A nanobody against bacterial ribosomal protein uS17

Let us begin with a glutamate. It sits on a strand of our target, the bacterial small ribosomal subunit protein uS17, a charged residue between an isoleucine and an arginine, with small hydrophobic side chains nearby. Our binder was a nanobody of 113 residues. The structures and binding outcomes you will hear about were all computed, and none was measured in an experiment.

The target sequence was: MNASKKKDSNSKIVTGVVVSNKMDKTAVVAIERLEQHALYKKRIRKTTKLSVHDPENSCNIGDIIAIRETRPISKCKSWALVEVLTKSKIVD

The starting nanobody was: EVQLVESGGGVVQPGGSLRLSCVASRISVRDNIMAWYRQTPGNQRDWLATIMPLGLPVYADSVKGRFTVSRDNAKNTVYLQMNSLRPEDTALYYCRDQTDDYWGQGTLVTVSS

Predicted complex (target, then binder):
Amino acid sequence: MNASKKKDSNSKIVTGVVVSNKMDKTAVVAIERLEQHALYKKRIRKTTKLSVHDPENSCNIGDIIAIRETRPISKCKSWALVEVLTKSKIVD
Amino acid sequence: EVQLVESGGGVVQPGGSLRLSCVASRISVRDNIMAWYRQTPGNQRDWLATIMPLGLPVYADSVKGRFTVSRDNAKNTVYLQMNSLRPEDTALYYCRDQTDDYWGQGTLVTVSS
């Protein structure tokens, strides 16, 4: 992905890794993205930690999840859980 | 089908280092989300580290600063460099493809004097 319009008109689904679930109804998620400088051909890998709304406390540390940007749920939280793609914990 | 083969486990003294390898087939470690877990008897597998397709490493707090996940896309291999090992790091270590949800068989690491 060379250039992107961040948070312009449509919500994008982004994949991330849950790094913390200590807060009630909130997971901290690490995402990566590739940004390219307009004047340079160099690609820069960016890491962002986001607070993600998780009303059912479904996220566990290490989960791979899909998230989507939403209208602000609070001043510091504008992302929400879409689904857990790969569970970190093994059932059975 | 996807196969993941771990190696590099063994017995080391406290404070020692080991590097684990996970060789993948039928998938590309470059394109997939790859992870390391470990398991002690009677417990669930604990997530340790993930390496994302663009190369972002993510670590559990318990191993941050001591373990480093990396990969070699040409060899289709994921590594876990473990430093400053402690007896509580003794476990069976697993490689996982988190994109397709496959596991390796594990490699045993024992840290004892």

Numbering runs sequentially along each chain, with no antibody scheme. In the starting model, the backbone of the nanobody's CDR2 loop hydrogen-bonded to that glutamate, target Glu32, while CDR3 and the framework met the target's C-terminal stretch. A script chose the mutations, all in the nanobody, and each mutant was compared with the parent sequence, meaning the best design up to that point.

1. The interaction between the target and the Pro53→Asn + Leu54→Tyr + Leu56→Ile + Arg96→Gln mutant was predicted to suffer badly. In the parent's CDR2, Leu54 had lain against target Glu32, Arg33, Leu34 and Arg45, and Leu56 against target Glu32 and Thr47. In CDR3, Arg96 had hydrogen-bonded to the target's Lys87 backbone. The mutant could not be placed reliably, so we could not tell which mutation mattered.

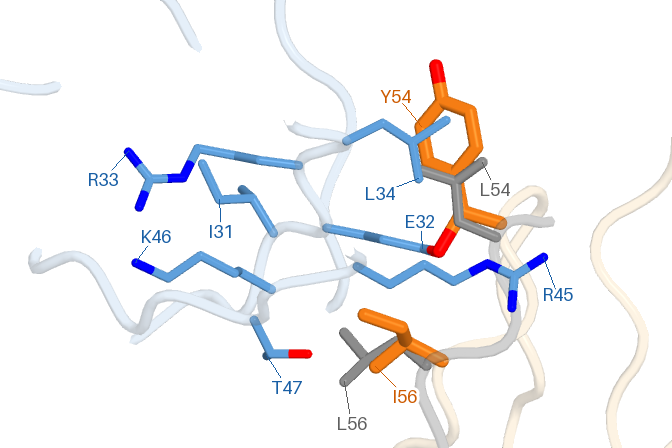
Leu54→Tyr + Leu56→Ile near target Glu32, Leu34 and Thr47, with old side chains gray, new ones orange and target residues blue. The close-ups each come from a single predicted structure, whose polar contacts are dashed; the text counts only contacts that most of the models share.

2. The Asn32→His + Pro57→Thr + Gln98→Asp + Asp101→Asn mutant was expected to bind more avidly than its parent. Of the new residues, only Asp98 steadily touched the target, giving up glutamine's hydrogen bond to target Gly62 but settling against Thr86. Elsewhere, binder Leu56 gained target Ala30 and Ile31, and binder Val58 reached target Val19. Better hydrophobic packing may have helped, though no single mutation could be credited. This became the parent sequence.

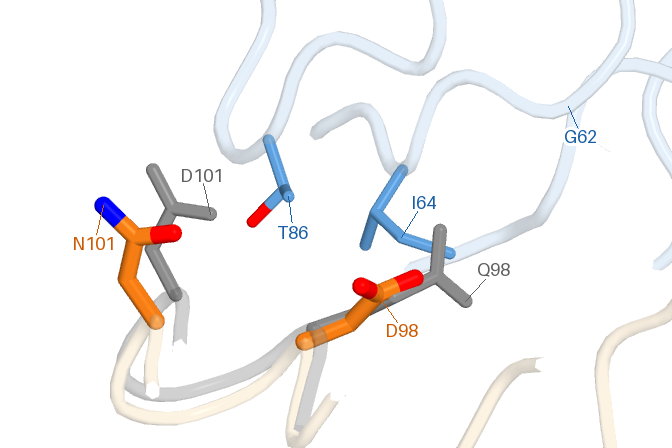
Gln98→Asp + Asp101→Asn with target Gly62, Ile64 and Thr86.

3. Carrying Ile33→Ser + Met52→Asp, the binder was predicted to attach far less firmly. Ile33, in CDR1, had rested on target Ile64, and Met52, in CDR2, on target Glu32. No dependable complex emerged. Serine probably offered too little hydrophobic surface, and aspartate may have been repelled by the glutamate.

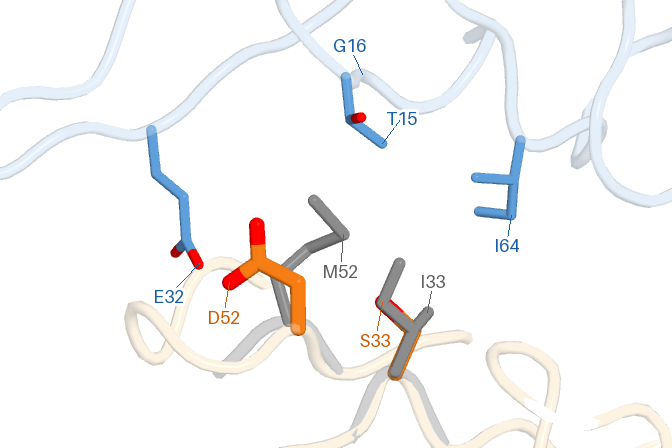
Met52→Asp + Ile33→Ser, overlaid on the parent's pose, with target Glu32 and Ile64.

4. With Ile33→Tyr + Pro53→Arg + Leu56→Tyr + Val58→Phe, the modelled interaction suffered. Notice that the larger residues did find partners: Tyr33 hydrogen-bonded to the target's Thr15 backbone, Arg53 to Glu32 through its own backbone, and Tyr56 to the backbone of target Arg45 and Lys46. But position 56 let go of target Ala30 and Ile31, and Phe58 left target Val17 for Ala30 and Lys49. Perhaps the rings fitted this patch less well than aliphatic side chains.

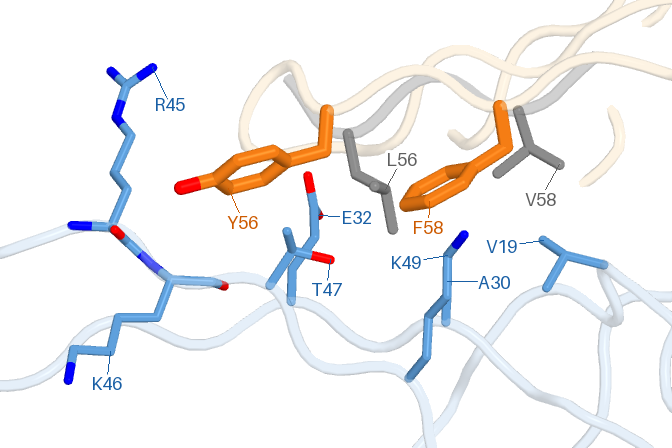
Leu56→Tyr + Val58→Phe with target Val19, Ala30, Arg45, Lys46 and Lys49.

5. The Gly55→His + Asp100→Gly mutant was predicted to bind more avidly than the parent sequence. His55, in CDR2, kept glycine's backbone hydrogen bond to target Glu32 and added a ring that lay against target Arg45. Position 100 had no steady contact before or after. The framework gained contacts with target Lys87, Lys89 and Ile90, while CDR3 lost hydrogen bonds to Thr86 and Lys87. The histidine was a plausible cause of the gain, but was never tested alone. Both mutations were carried forward.

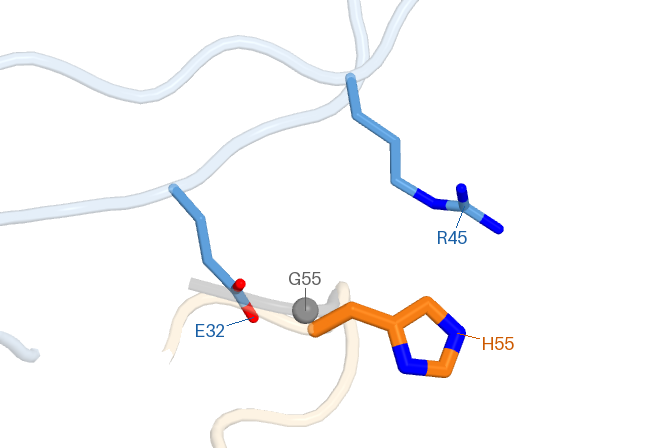
Gly55→His with target Glu32 and Arg45.

6. Carrying Leu56→Arg + Asp98→His, the binder was expected to attach much less firmly. Leu56 had covered target Ala30, Ile31, Glu32 and Thr47, and Asp98 had leaned on target Thr86. The mutant found no convincing position. A long, charged arginine probably suited the leucine's largely nonpolar seat poorly, even with a glutamate nearby.

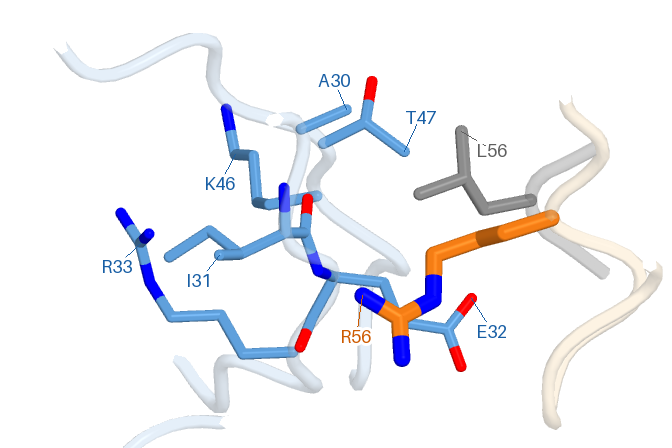
Leu56→Arg, overlaid on the parent's pose, with target Ala30, Ile31, Glu32 and Thr47.

7. The predicted interaction with the Leu54→Met + His55→Tyr + Leu56→Val + Val58→Arg mutant deteriorated sharply. These mutations replaced the CDR2 residues that had bonded to target Glu32 and put a charge where Val58 had met target Val17 and Val19. Without a trustworthy model, we could not separate that charge from the milder substitutions.

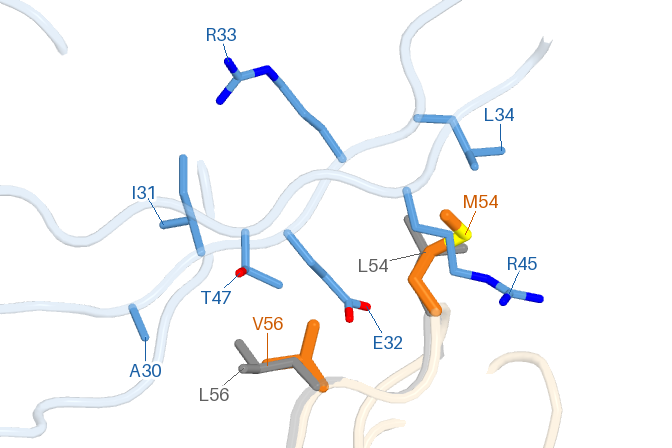
Leu54→Met + Leu56→Val, overlaid on the parent's pose, with target Ala30 to Leu34, Arg45 and Thr47.

8. The Pro53→Ile + Leu56→Asn + Arg96→Gly + Asp98→Tyr mutant was expected to bind less avidly than its parent. Ile53 added a backbone hydrogen bond to target Glu32, and Asn56 hydrogen-bonded to Glu32 and Thr47 but abandoned Ala30 and Ile31. Gly96 lost arginine's contact with target Thr86, while Tyr98 reached target Ile64 and Leu85. The new hydrogen bonds apparently did not repay the lost packing.

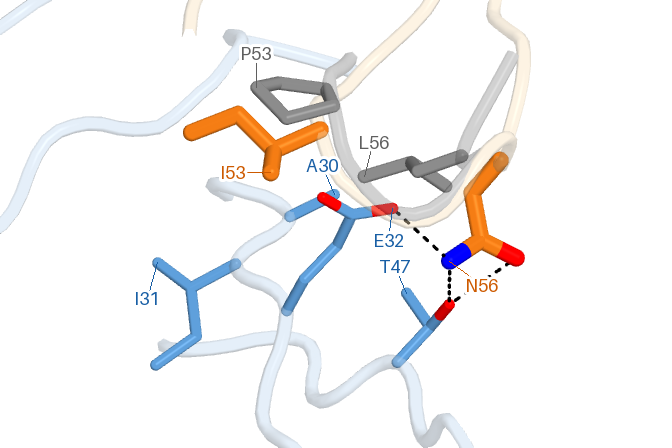
Leu56→Asn + Pro53→Ile with target Ala30, Ile31, Glu32 and Thr47.

9. Carrying Pro53→Ser + Leu56→Ser + Val58→Ala + Arg96→Gln, the binder was predicted to hold far less firmly. Ser53 and Ser56 bonded much as Ile53 and Asn56 had, again leaving target Ala30 and Ile31 behind, and Gln96 stayed on target Thr86. This time Ala58 also only grazed target Val17 and Val19. Shrinking both hydrophobic side chains may explain the larger drop, although framework contacts shifted too.

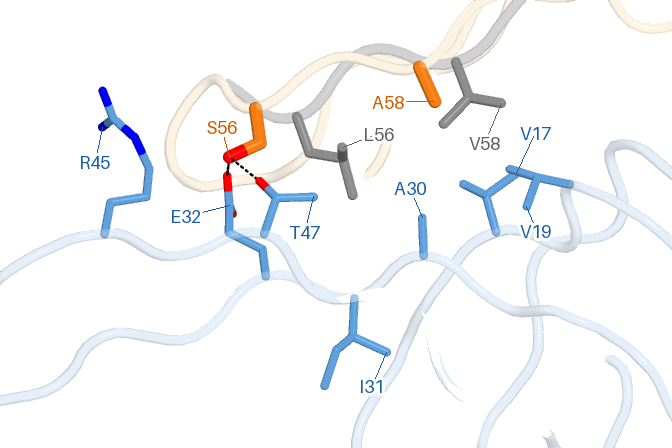
Leu56→Ser + Val58→Ala with target Val17, Val19, Ala30, Ile31 and Thr47.

10. The modelled interaction with the Ile33→Lys + Thr50→Ile + Leu54→Gly + Arg96→Ser mutant suffered heavily, and its placement was uncertain. Glycine removed the side chain that had spanned target Glu32 to Leu34 and Arg45, while lysine put a charge where isoleucine had met target Ile64. Either could have been costly, as could the other mutations.

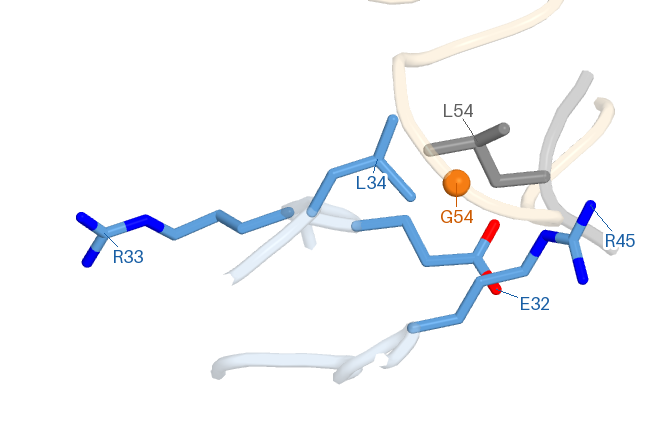
Leu54→Gly with target Glu32, Arg33, Leu34 and Arg45.

11. The Ile33→Ser + Pro53→Ile + Leu56→Ile + Asp98→Glu mutant was predicted to bind far less avidly than the parent sequence. There was no reliable structure to inspect. Serine again replaced the hydrophobic partner of target Ile64, and isoleucine, which branches closer to the backbone, may not have reproduced leucine's fit on target Ala30 and Ile31.

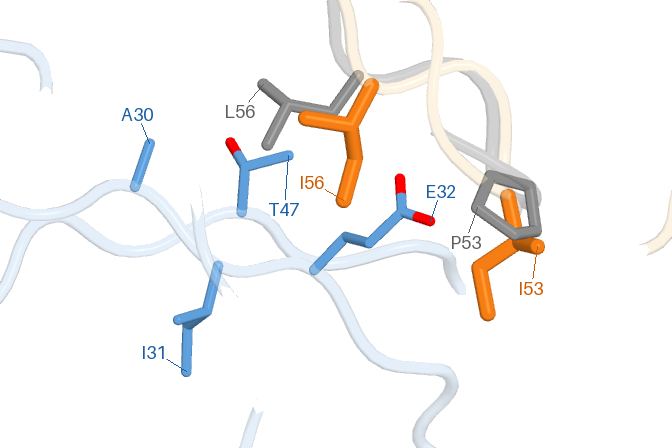
Leu56→Ile + Pro53→Ile, overlaid on the parent's pose, with target Ala30, Ile31, Glu32 and Thr47.

12. Carrying Ile33→Met + Pro53→Asn + Leu54→Arg + Val58→Ile, the binder was expected to attach much less firmly. Ile58 still met target Val17 and Val19, and Asn53 bonded to target Thr47, but Met33 only brushed target Ile64. Arg54 kept none of leucine's contacts, and binder His55 lost its bond to target Glu32. The target's Arg33 and Arg45 may have repelled the new arginine.

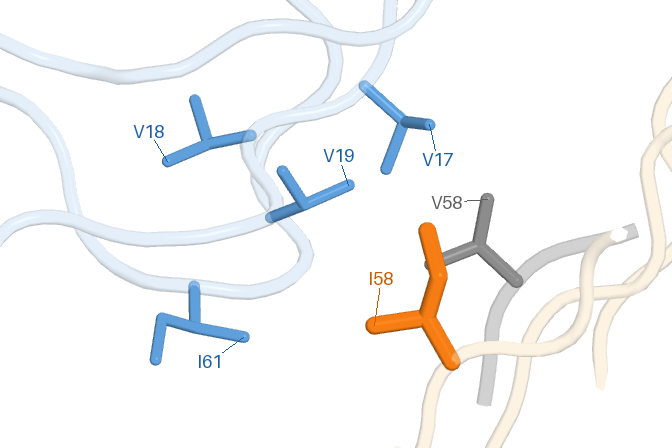
Val58→Ile with target Val17, Val18, Val19 and Ile61.

13. With Leu54→Asn + His55→Lys, the predicted interaction suffered severely. Asn54 left the leucine's site to hydrogen-bond with target Thr47, and Lys55 had no lasting contact. Binder Leu56 also came off target Ala30 and Ile31. The loop seemed to have slipped, and a new salt bridge from binder Asp31 to target Arg45 did not make up for it.

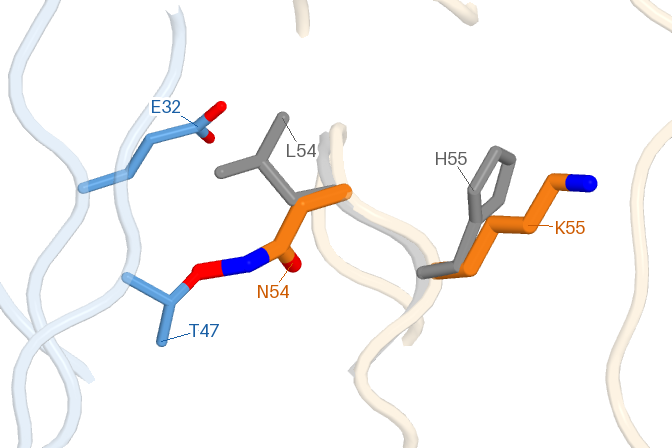
Leu54→Asn + His55→Lys with target Glu32 and Thr47, the parent overlaid on the mutant's pose.

14. The Leu54→Glu + Asp98→Asn mutant was expected to bind much less avidly than its parent. You might have imagined the new glutamate pairing with the target arginines that Leu54 had touched, but no credible complex formed. It would also have faced target Glu32, and offered little to Leu34. The change beside target Thr86 was chemically milder, though not tested separately.

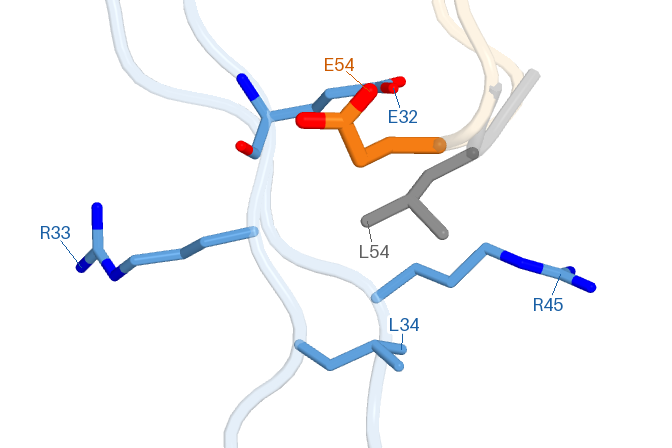
Leu54→Glu, overlaid on the parent's pose, with target Glu32, Arg33, Leu34 and Arg45.

15. Carrying Thr50→Trp + Leu54→Asp, the binder was predicted to attach far less firmly, with no well-defined placement. Aspartate again exchanged leucine's packing for a negative charge near target Glu32. Thr50, in CDR2, had only skimmed target Ile64, but there may not have been room for tryptophan.

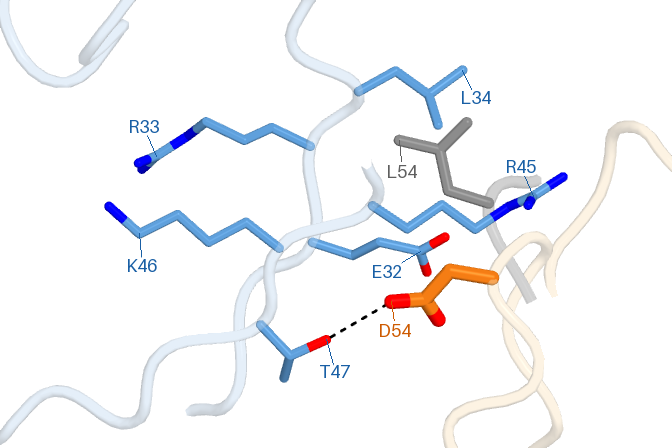
Leu54→Asp with target Glu32, Arg33, Leu34 and Arg45.

16. The computed interaction with the Thr50→Met + Pro53→Arg + His55→Gln + Asp98→Ile mutant suffered greatly. Both CDR2 leucines remained, yet the mutant could not be positioned with confidence. It had lost the histidine ring on target Arg45, the aspartate on target Thr86 and a proline that may have shaped the loop. The contacts did not single out a cause.

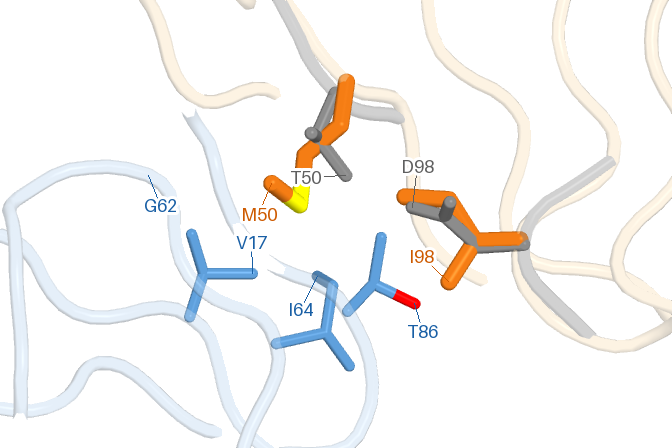
Asp98→Ile + Thr50→Met, overlaid on the parent's pose, with target Val17, Gly62, Ile64 and Thr86.

The best design, then, was mutant 5, which carried Asn32→His + Gly55→His + Pro57→Thr + Gln98→Asp + Asp100→Gly + Asp101→Asn. It was predicted to bind far better than the starting nanobody, and its interface was modelled with moderate confidence.

Its sequence was: EVQLVESGGGVVQPGGSLRLSCVASRISVRDHIMAWYRQTPGNQRDWLATIMPLHLTVYADSVKGRFTVSRDNAKNTVYLQMNSLRPEDTALYYCRDDTGNYWGQGTLVTVSS

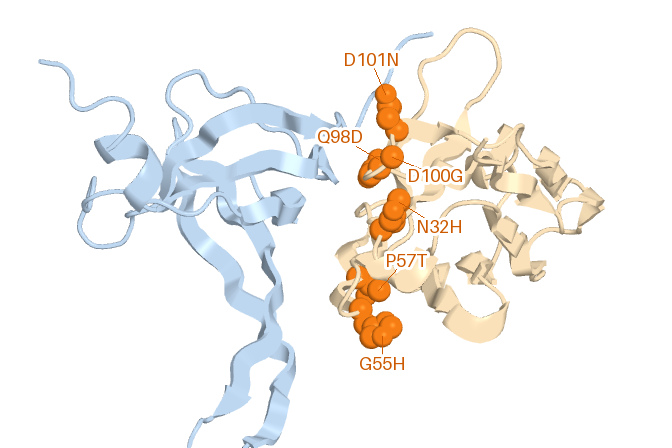
The final complex, with the target pale blue, the binder pale orange and side chains that differ from the start as orange spheres.

So what did this target want? The predictions favored a CDR2 whose backbone at positions 54 to 56 hydrogen-bonded to target Glu32, with leucine at 54 against target Leu34 and the neighboring arginines, histidine at 55 on target Arg45, and leucine at 56 over target Ala30 and Ile31. They favored compact hydrophobic residues alongside: binder Val58 on target Val17 and Val19, and binder Ile33 on target Ile64. Binder Arg96 and Asp98 rested on target Thr86, and the unchanged framework held the target's tail, with binder Tyr37 and Trp103 on Ile90, and salt bridges from binder Arg45 and Asp46 to target Asp92 and Lys89.

Every mutant that replaced Pro53, Leu54 or Leu56 was predicted to bind worse, though none carried that mutation alone. The models argued against putting charges or bulky rings in place of the hydrophobic residues, and against trading their packing for extra hydrogen bonds.